Interviewer: The target is ribose 5-phosphate isomerase from Clostridia: MEYKDLKRYQYEKIIQILCQYNNIDENDIIPLLKDKECKYLLLLLLKSNKCTDEIILEEIMPSKTKTSIKYNFKKAEEKLYVNKDFREKYFEIQKIIKEII

The starting binder is a nanobody: QVQLVESGGGMVQPGGSLRLSCAASGFEFRFSDMAWVRRAPGKGPEWVSTILYILGITYYADSVKGRFTISRDNAKNTLYLQMNSLKPEDTALYYCARPSPMSRSPSSLDYAYWGQGTQVTVSS

Predicted starting complex, target first:
Amino acid sequence: MEYKDLKRYQYEKIIQILCQYNNIDENDIIPLLKDKECKYLLLLLLKSNKCTDEIILEEIMPSKTKTSIKYNFKKAEEKLYVNKDFREKYFEIQKIIKEII
Amino acid sequence: QVQLVESGGGMVQPGGSLRLSCAASGFEFRFSDMAWVRRAPGKGPEWVSTILYILGITYYADSVKGRFTISRDNAKNTLYLQMNSLKPEDTALYYCARPSPMSRSPSSLDYAYWGQGTQVTVSS
């Protein structure tokens, strides 16, 4: 199994955990990307787990440009800094991810 | 109670095709990764294929890549394995499996649940 294939597995598992944590009753990434908070959490969790390959990010988010992804990373980091409830939620989910990845 | 029931096995000549089915119940099938595993006579379990449930990513063992196709129908709670260009080496008991959510690899043999299997025999 190629390294790129195994890396895509990690992206999928992060998405699965985020969806389960937020009780998203869909088996698709689209509902996750429509909610700003969930989108920000996804981008932060991907970055924290070294899932930052721009080619893979474009594959899983084909409607987003590199510039849009970078902008949303910055907005997510700003929210993490200023919003306690969002920060606590991020760390709870990251703890769950680290048990798997 | 989780149940996985495999069907569609049989005897076929080399070069032939079979389609395996796995009926799933007792869990949210649409929120589960699913896998096929086989056990040839006198051998341990061998991972065959995995399908993920969000992005629909599929993985195959090198020995079956290009010949086998994993698929799922979430409305019917059913997993499939289309097997083409069958070889005598594909002779095995084929199991439908639900990977552990804690698996770090799509090819892991750490499965939370197994079916009873369906026999595939490829011979002249």

Where do they meet?

Designer: On a largely helical surface. The binder's CDR2 lies against target R8, Y9, E12, I15 and Q16. CDR1 reaches the target loop around D25, and CDR3 meets target M1, Y9, E99 and I100. Numbering is sequential along each chain, with no antibody scheme. All structures and binding effects here are computed, not measured.

Interviewer: The first trial is L52S/M102P. Binder L52 rests against target Y9 and E12, and M102 against target E99 and I100. Is this an upgrade?

Designer: No, it's a large predicted downgrade, with no reliable bound structure. Either mutation could remove useful hydrophobic packing, but their effects can't be separated.

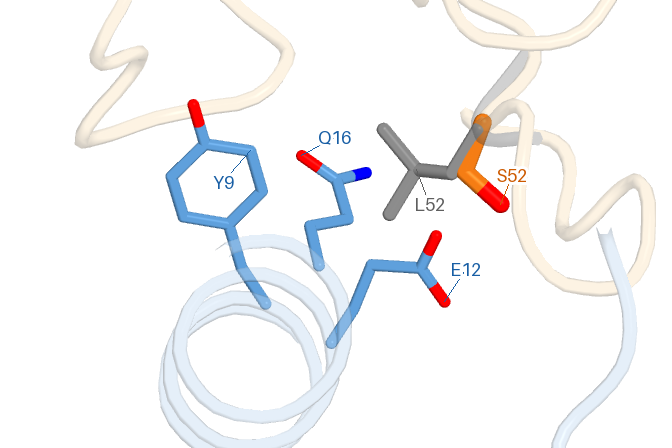
L52S overlaid on the starting pose, with the old side chain gray, the new one orange, and target Y9, E12 and Q16 blue. Throughout, dashed lines are the polar contacts of just the one model drawn; the text counts only contacts that most of the models share.

Interviewer: Binder F31 lies against target D25, E26 and N27. Explain what F31L does.

Designer: It sharply impairs predicted binding. The binder's placement becomes uncertain, so no new contacts explain why.

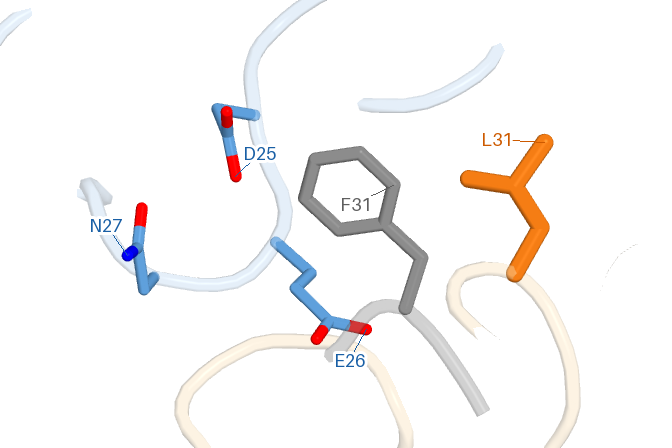
F31L beside target D25, E26 and N27.

Interviewer: L52Y/I54L changes L52 along with I54, which contacts target E12, I15, Q16, N27 and D28. How do you evaluate it?

Designer: It probably underperforms the start by far, and no dependable complex emerges. Tyrosine's bulk or leucine's different branching may fit poorly against the helix.

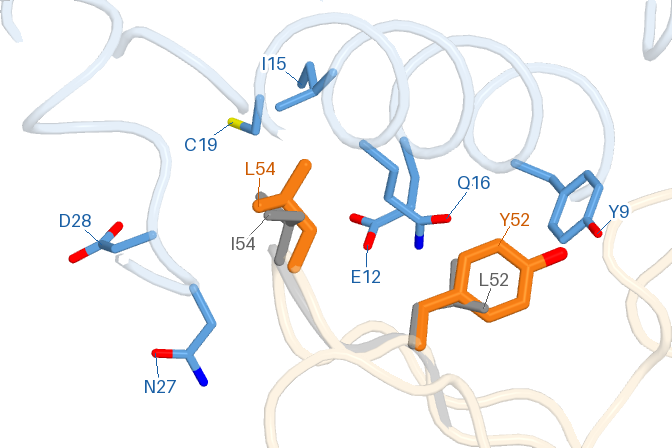
L52Y/I54L overlaid on the starting pose, near target Y9, E12, I15 and N27.

Interviewer: In E28T/R104K, binder E28 has no stable contact, while R104 touches target I100 and hydrogen-bonds to the backbone there and at I101. Does the pair reduce affinity?

Designer: No, it raises predicted affinity and becomes the incumbent, the design that mutations now build on. T28 also lacks a stable contact. K104 still touches target I100 without the hydrogen bonds, and binder L55 loses target I29. Removing a negative charge near an acidic target loop might help, but neither mutation is tested alone.

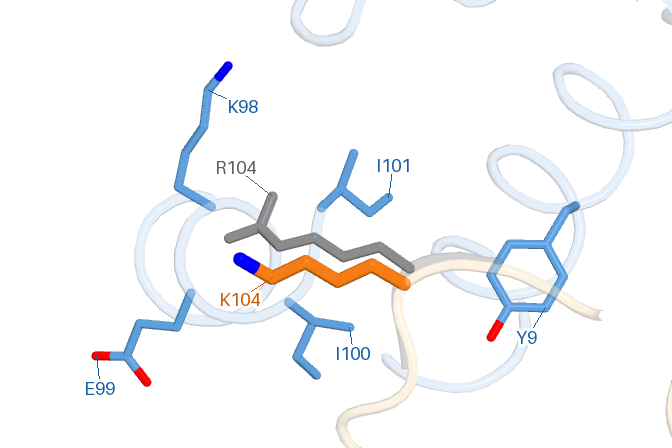
R104K beside target E99, I100 and I101.

Interviewer: Binder Y53 lies against target Q16 and N27 and hydrogen-bonds to target Q20. Like I54, it bonds to target E12 through its backbone. What is expected of Y53M/I54L?

Designer: Probably much diminished binding, with no trustworthy placement. I54L appears in both this pair and L52Y/I54L, though losing the ring could matter as much.

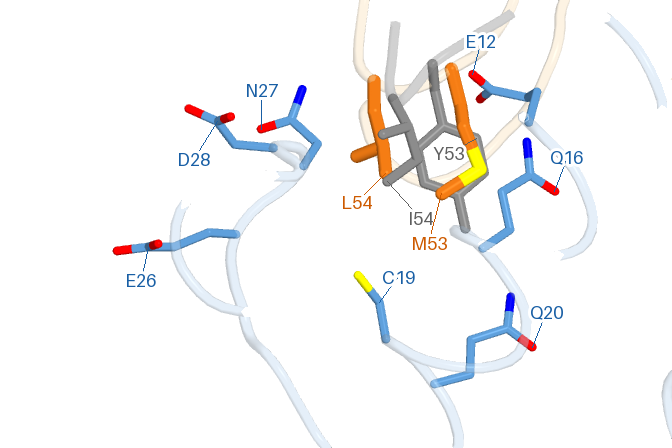
Y53M/I54L overlaid on the incumbent's pose, near target E12, Q16, Q20 and N27.

Interviewer: F31Y/L52R alters the contacts with the target's D25 loop and its Y9 and E12. Is binding preserved?

Designer: No, it's predicted to fall steeply, and the complex is unresolved. Arginine might seem to suit target E12, but either larger side chain could crowd the interface.

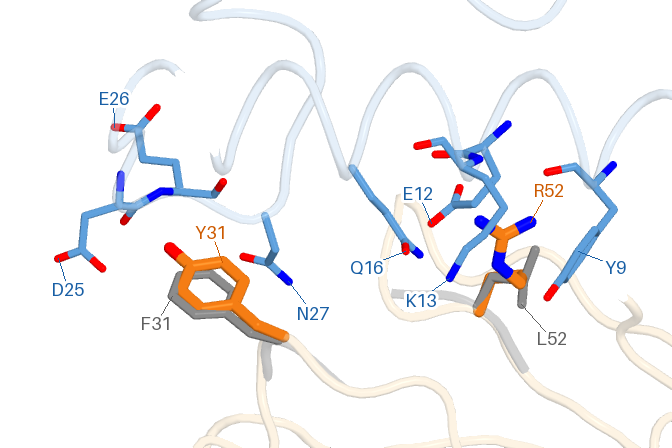
F31Y/L52R overlaid on the incumbent's pose, near target Y9, E12, D25 and N27.

Interviewer: Binder S103 hydrogen-bonds to target Y9 through its backbone. Is S103L an upgrade?

Designer: No, it's a severe predicted downgrade, without a credible binding arrangement. That bond needs no serine hydroxyl, so leucine may instead disturb the loop that positions it.

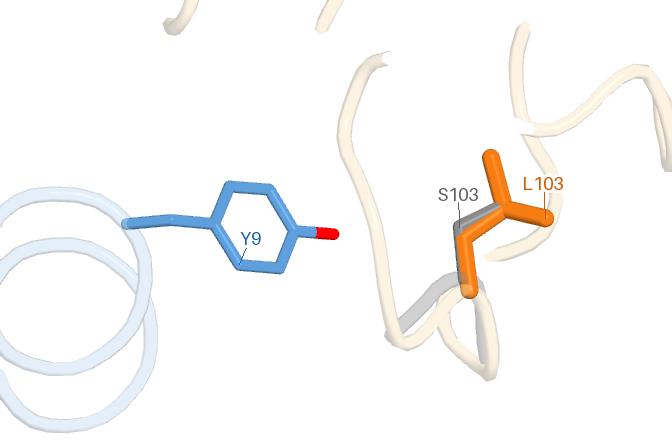
S103L beside target Y9.

Interviewer: Explain what L52A alone does, at the position touching target Y9 and E12.

Designer: It greatly impairs modelled binding and leaves the placement uncertain. This isolates L52, suggesting that a methyl group can't replace leucine's packing against the target's aromatic ring.

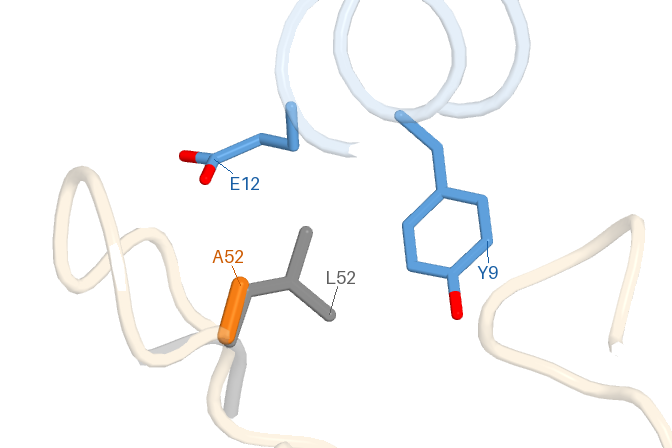
L52A beside target Y9 and E12.

Interviewer: Evaluate F31S, which replaces the ring lying on target D25, E26 and N27.

Designer: It probably outperforms the incumbent, and is carried forward. S31 only grazes target D25. A small polar residue may suit this acidic loop better than hydrophobic phenylalanine or leucine, though that doesn't explain why leucine fares so much worse than phenylalanine.

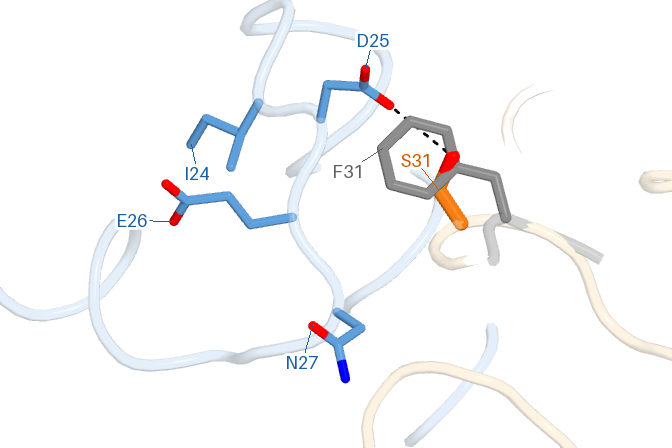
F31S beside target I24, D25, E26 and N27.

Interviewer: Binder R30 forms a salt bridge with target D25 and bonds to its backbone, while I54 spans the target's helix and loop. Does R30S/I54V reduce affinity?

Designer: Yes, predicted affinity drops. S30 merely brushes target N27. V54 keeps target E12, I15 and D28 but loses Q16 and N27. Lost charge pairing and reduced packing could both contribute.

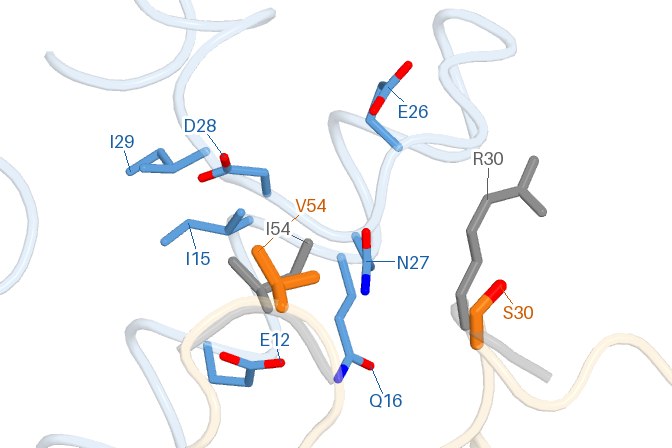
R30S/I54V near target E12, I15, Q16, N27 and D28.

Interviewer: Binder D33 pairs with target K13 and hydrogen-bonds to target Q16, but sits near the like charge of target E12, which L52 touches. What is expected of D33S/L52G?

Designer: Probably far weaker binding, with no reliable complex. Given L52A, glycine could account for that, so the effect of D33S remains unknown.

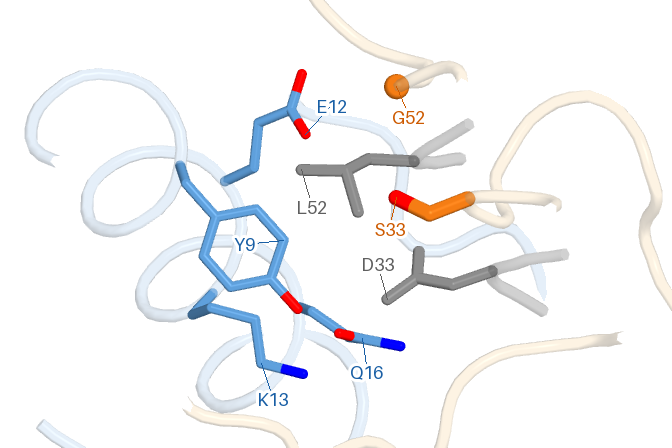
D33S/L52G near target Y9, E12, K13 and Q16.

Interviewer: Binder S107 just grazes target M1. Is binding preserved with S107K?

Designer: No, it's heavily reduced in the prediction, and the binder has no settled position. So faint an original contact doesn't explain the loss.

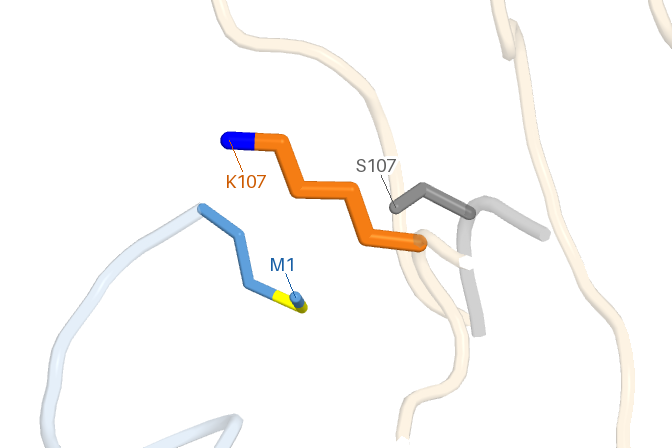
S107K beside target M1.

Interviewer: Y53F removes the hydroxyl from the tyrosine that bonds to target Q20. Is it an upgrade?

Designer: No, it's a predicted downgrade. F53 keeps its contacts with target E12, Q16 and N27, but the Q20 bond goes, as does binder R30's bond to the target D25 backbone. The hydroxyl seems useful on this polar surface.

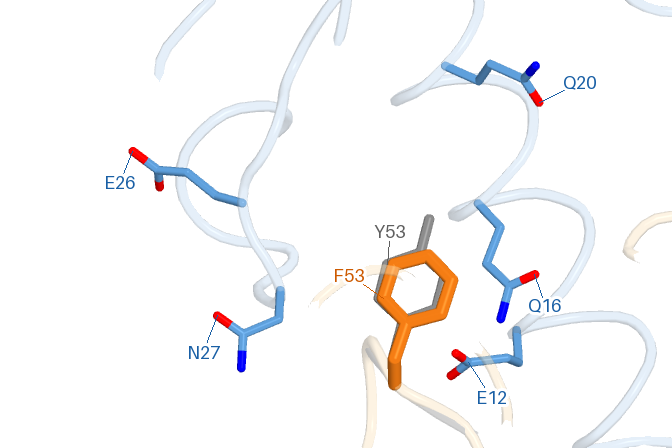
Y53F near target E12, Q16, Q20 and N27.

Interviewer: Binder S105 lightly brushes target Y9. Explain what S105K does.

Designer: It leaves predicted binding about unchanged, so the incumbent stays. K105 makes the same marginal contact, perhaps with its charge out in solvent.

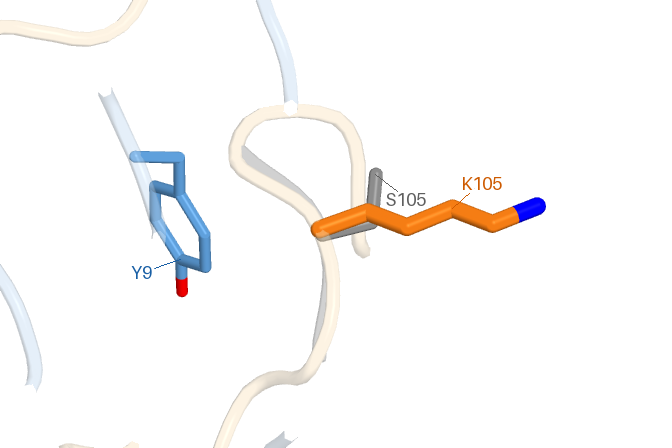
S105K beside target Y9.

Interviewer: Binder I57 leans on target R8. Evaluate I57Y.

Designer: It probably outperforms the incumbent, and replaces it. Y57 contacts both R8 and E12 of the target. Its broad ring plausibly covers more of those long side chains, while the hydroxyl tolerates charged surroundings.

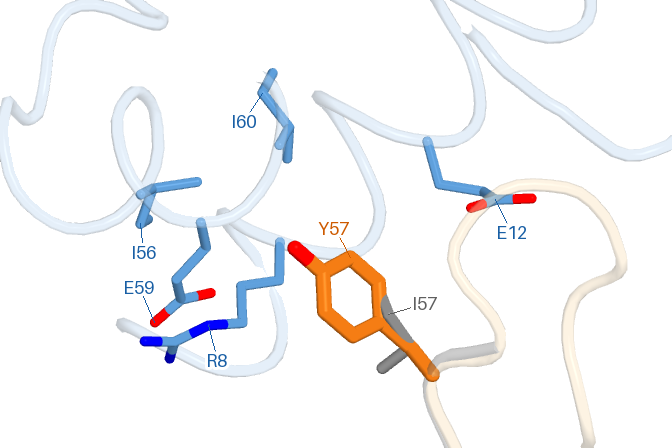
I57Y near target R8, E12 and E59.

Interviewer: Binder I54 now sits against target E12, I15, N27 and D28. Does I54H reduce affinity?

Designer: Yes, predicted affinity falls sharply. H54 gains target C19 and a bond to the target E26 backbone. It keeps its backbone bond to target E12 but stops packing there. Target N27 gains a bond to binder R30's backbone and loses binder Y53. The new bonds may not repay the cost of burying a polar ring.

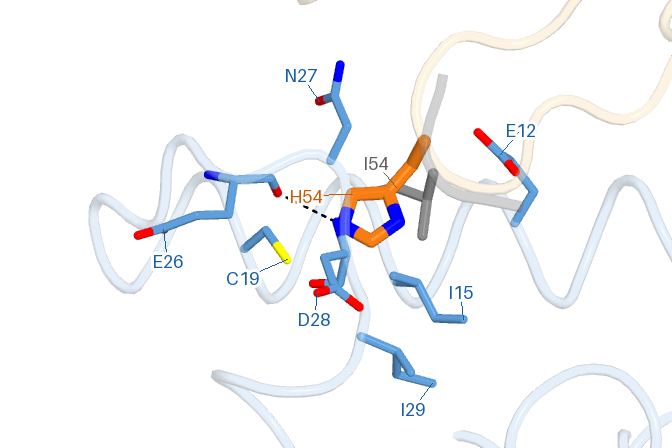
I54H near target E12, I15, C19, E26 and N27.

Interviewer: Binder P101 bonds through its backbone to target K13, and L52 still rests on target Y9 and E12. What is expected of L52S/P101S?

Designer: Probably much diminished binding. S101 keeps the backbone bond, S52 and Y59 bond to target E12, Y57 bonds to target E59, and binder K65 pairs with target D5. However, binder D33 loses its salt bridge to target K13, along with its proximity to target E12, and R30 loses its bond to the target D25 backbone. The added polar contacts apparently can't offset those changes and the missing leucine, though losing proline's rigidity may also matter.

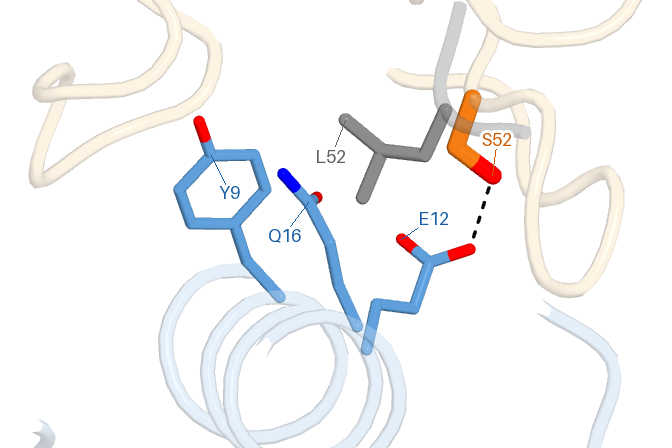
L52S beside target Y9, E12 and Q16.

Interviewer: Binder P106 nestles against target M1 and Y9. Is binding preserved with P106W?

Designer: No, it's predicted to be far weaker, with no dependable bound structure. Tryptophan may be too large, or CDR3 may need proline to hold its shape.

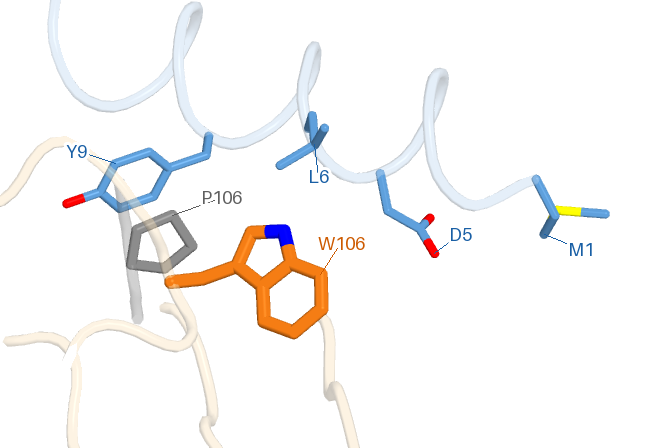
P106W near target M1, D5, L6 and Y9.

Interviewer: Binder L55 touches target E12, I15 and I60, and its backbone bonds to that glutamate. Is L55Y an upgrade?

Designer: No, it's a large predicted downgrade. Y55 touches target I29 and I60 and bonds to the latter's backbone, but loses target E12 and I15. Binder I54 loses target N27 and D28, and R30 its bond to the target D25 backbone. The larger ring seems to displace its neighbours.

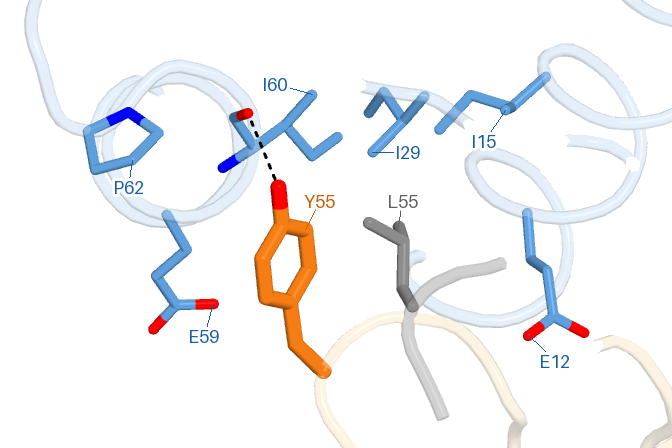
L55Y near target E12, I15, I29 and I60.

Interviewer: Which design is best overall?

Designer: The one carrying E28T/F31S/I57Y/R104K. It is predicted to bind far better than the start, with a confidently modelled interface.

Its sequence is: QVQLVESGGGMVQPGGSLRLSCAASGFTFRSSDMAWVRRAPGKGPEWVSTILYILGYTYYADSVKGRFTISRDNAKNTLYLQMNSLKPEDTALYYCARPSPMSKSPSSLDYAYWGQGTQVTVSS

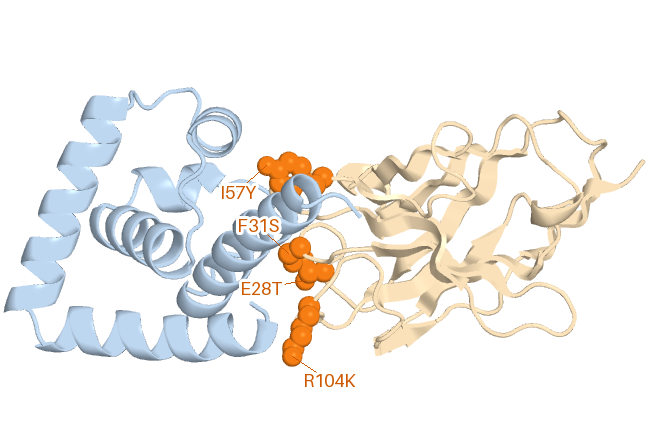
The whole final complex, with the target pale blue, the binder pale orange, and side chains that differ from the start as orange spheres.

Interviewer: What does this target want from a binder?

Designer: The predictions favor a closely fitted CDR2, with the backbone of binder residues 53 to 55 bonding to target E12 and medium-sized aliphatic side chains at L52, I54 and L55. They prefer tyrosine at 57, over target R8 and E12, and at 53, although its bond to target Q20 is absent from the final model. Binder Y59, never varied, covers target M1, D5 and Y9.

In CDR1, they favor small, polar S31 and retain R30 and D33 opposite target D25 and K13. In CDR3, they favor compact S103 and P106 by target Y9, with M102 and K104 against target I100. Binder T28 and K104 are supported only as a pair.

They argue against shrinking L52, placing rings at 54 or 55, putting leucine at 31, or adding bulk at 103, 106 or 107. Extra hydrogen bonds bring no predicted gain in these variants when the central packing is disturbed.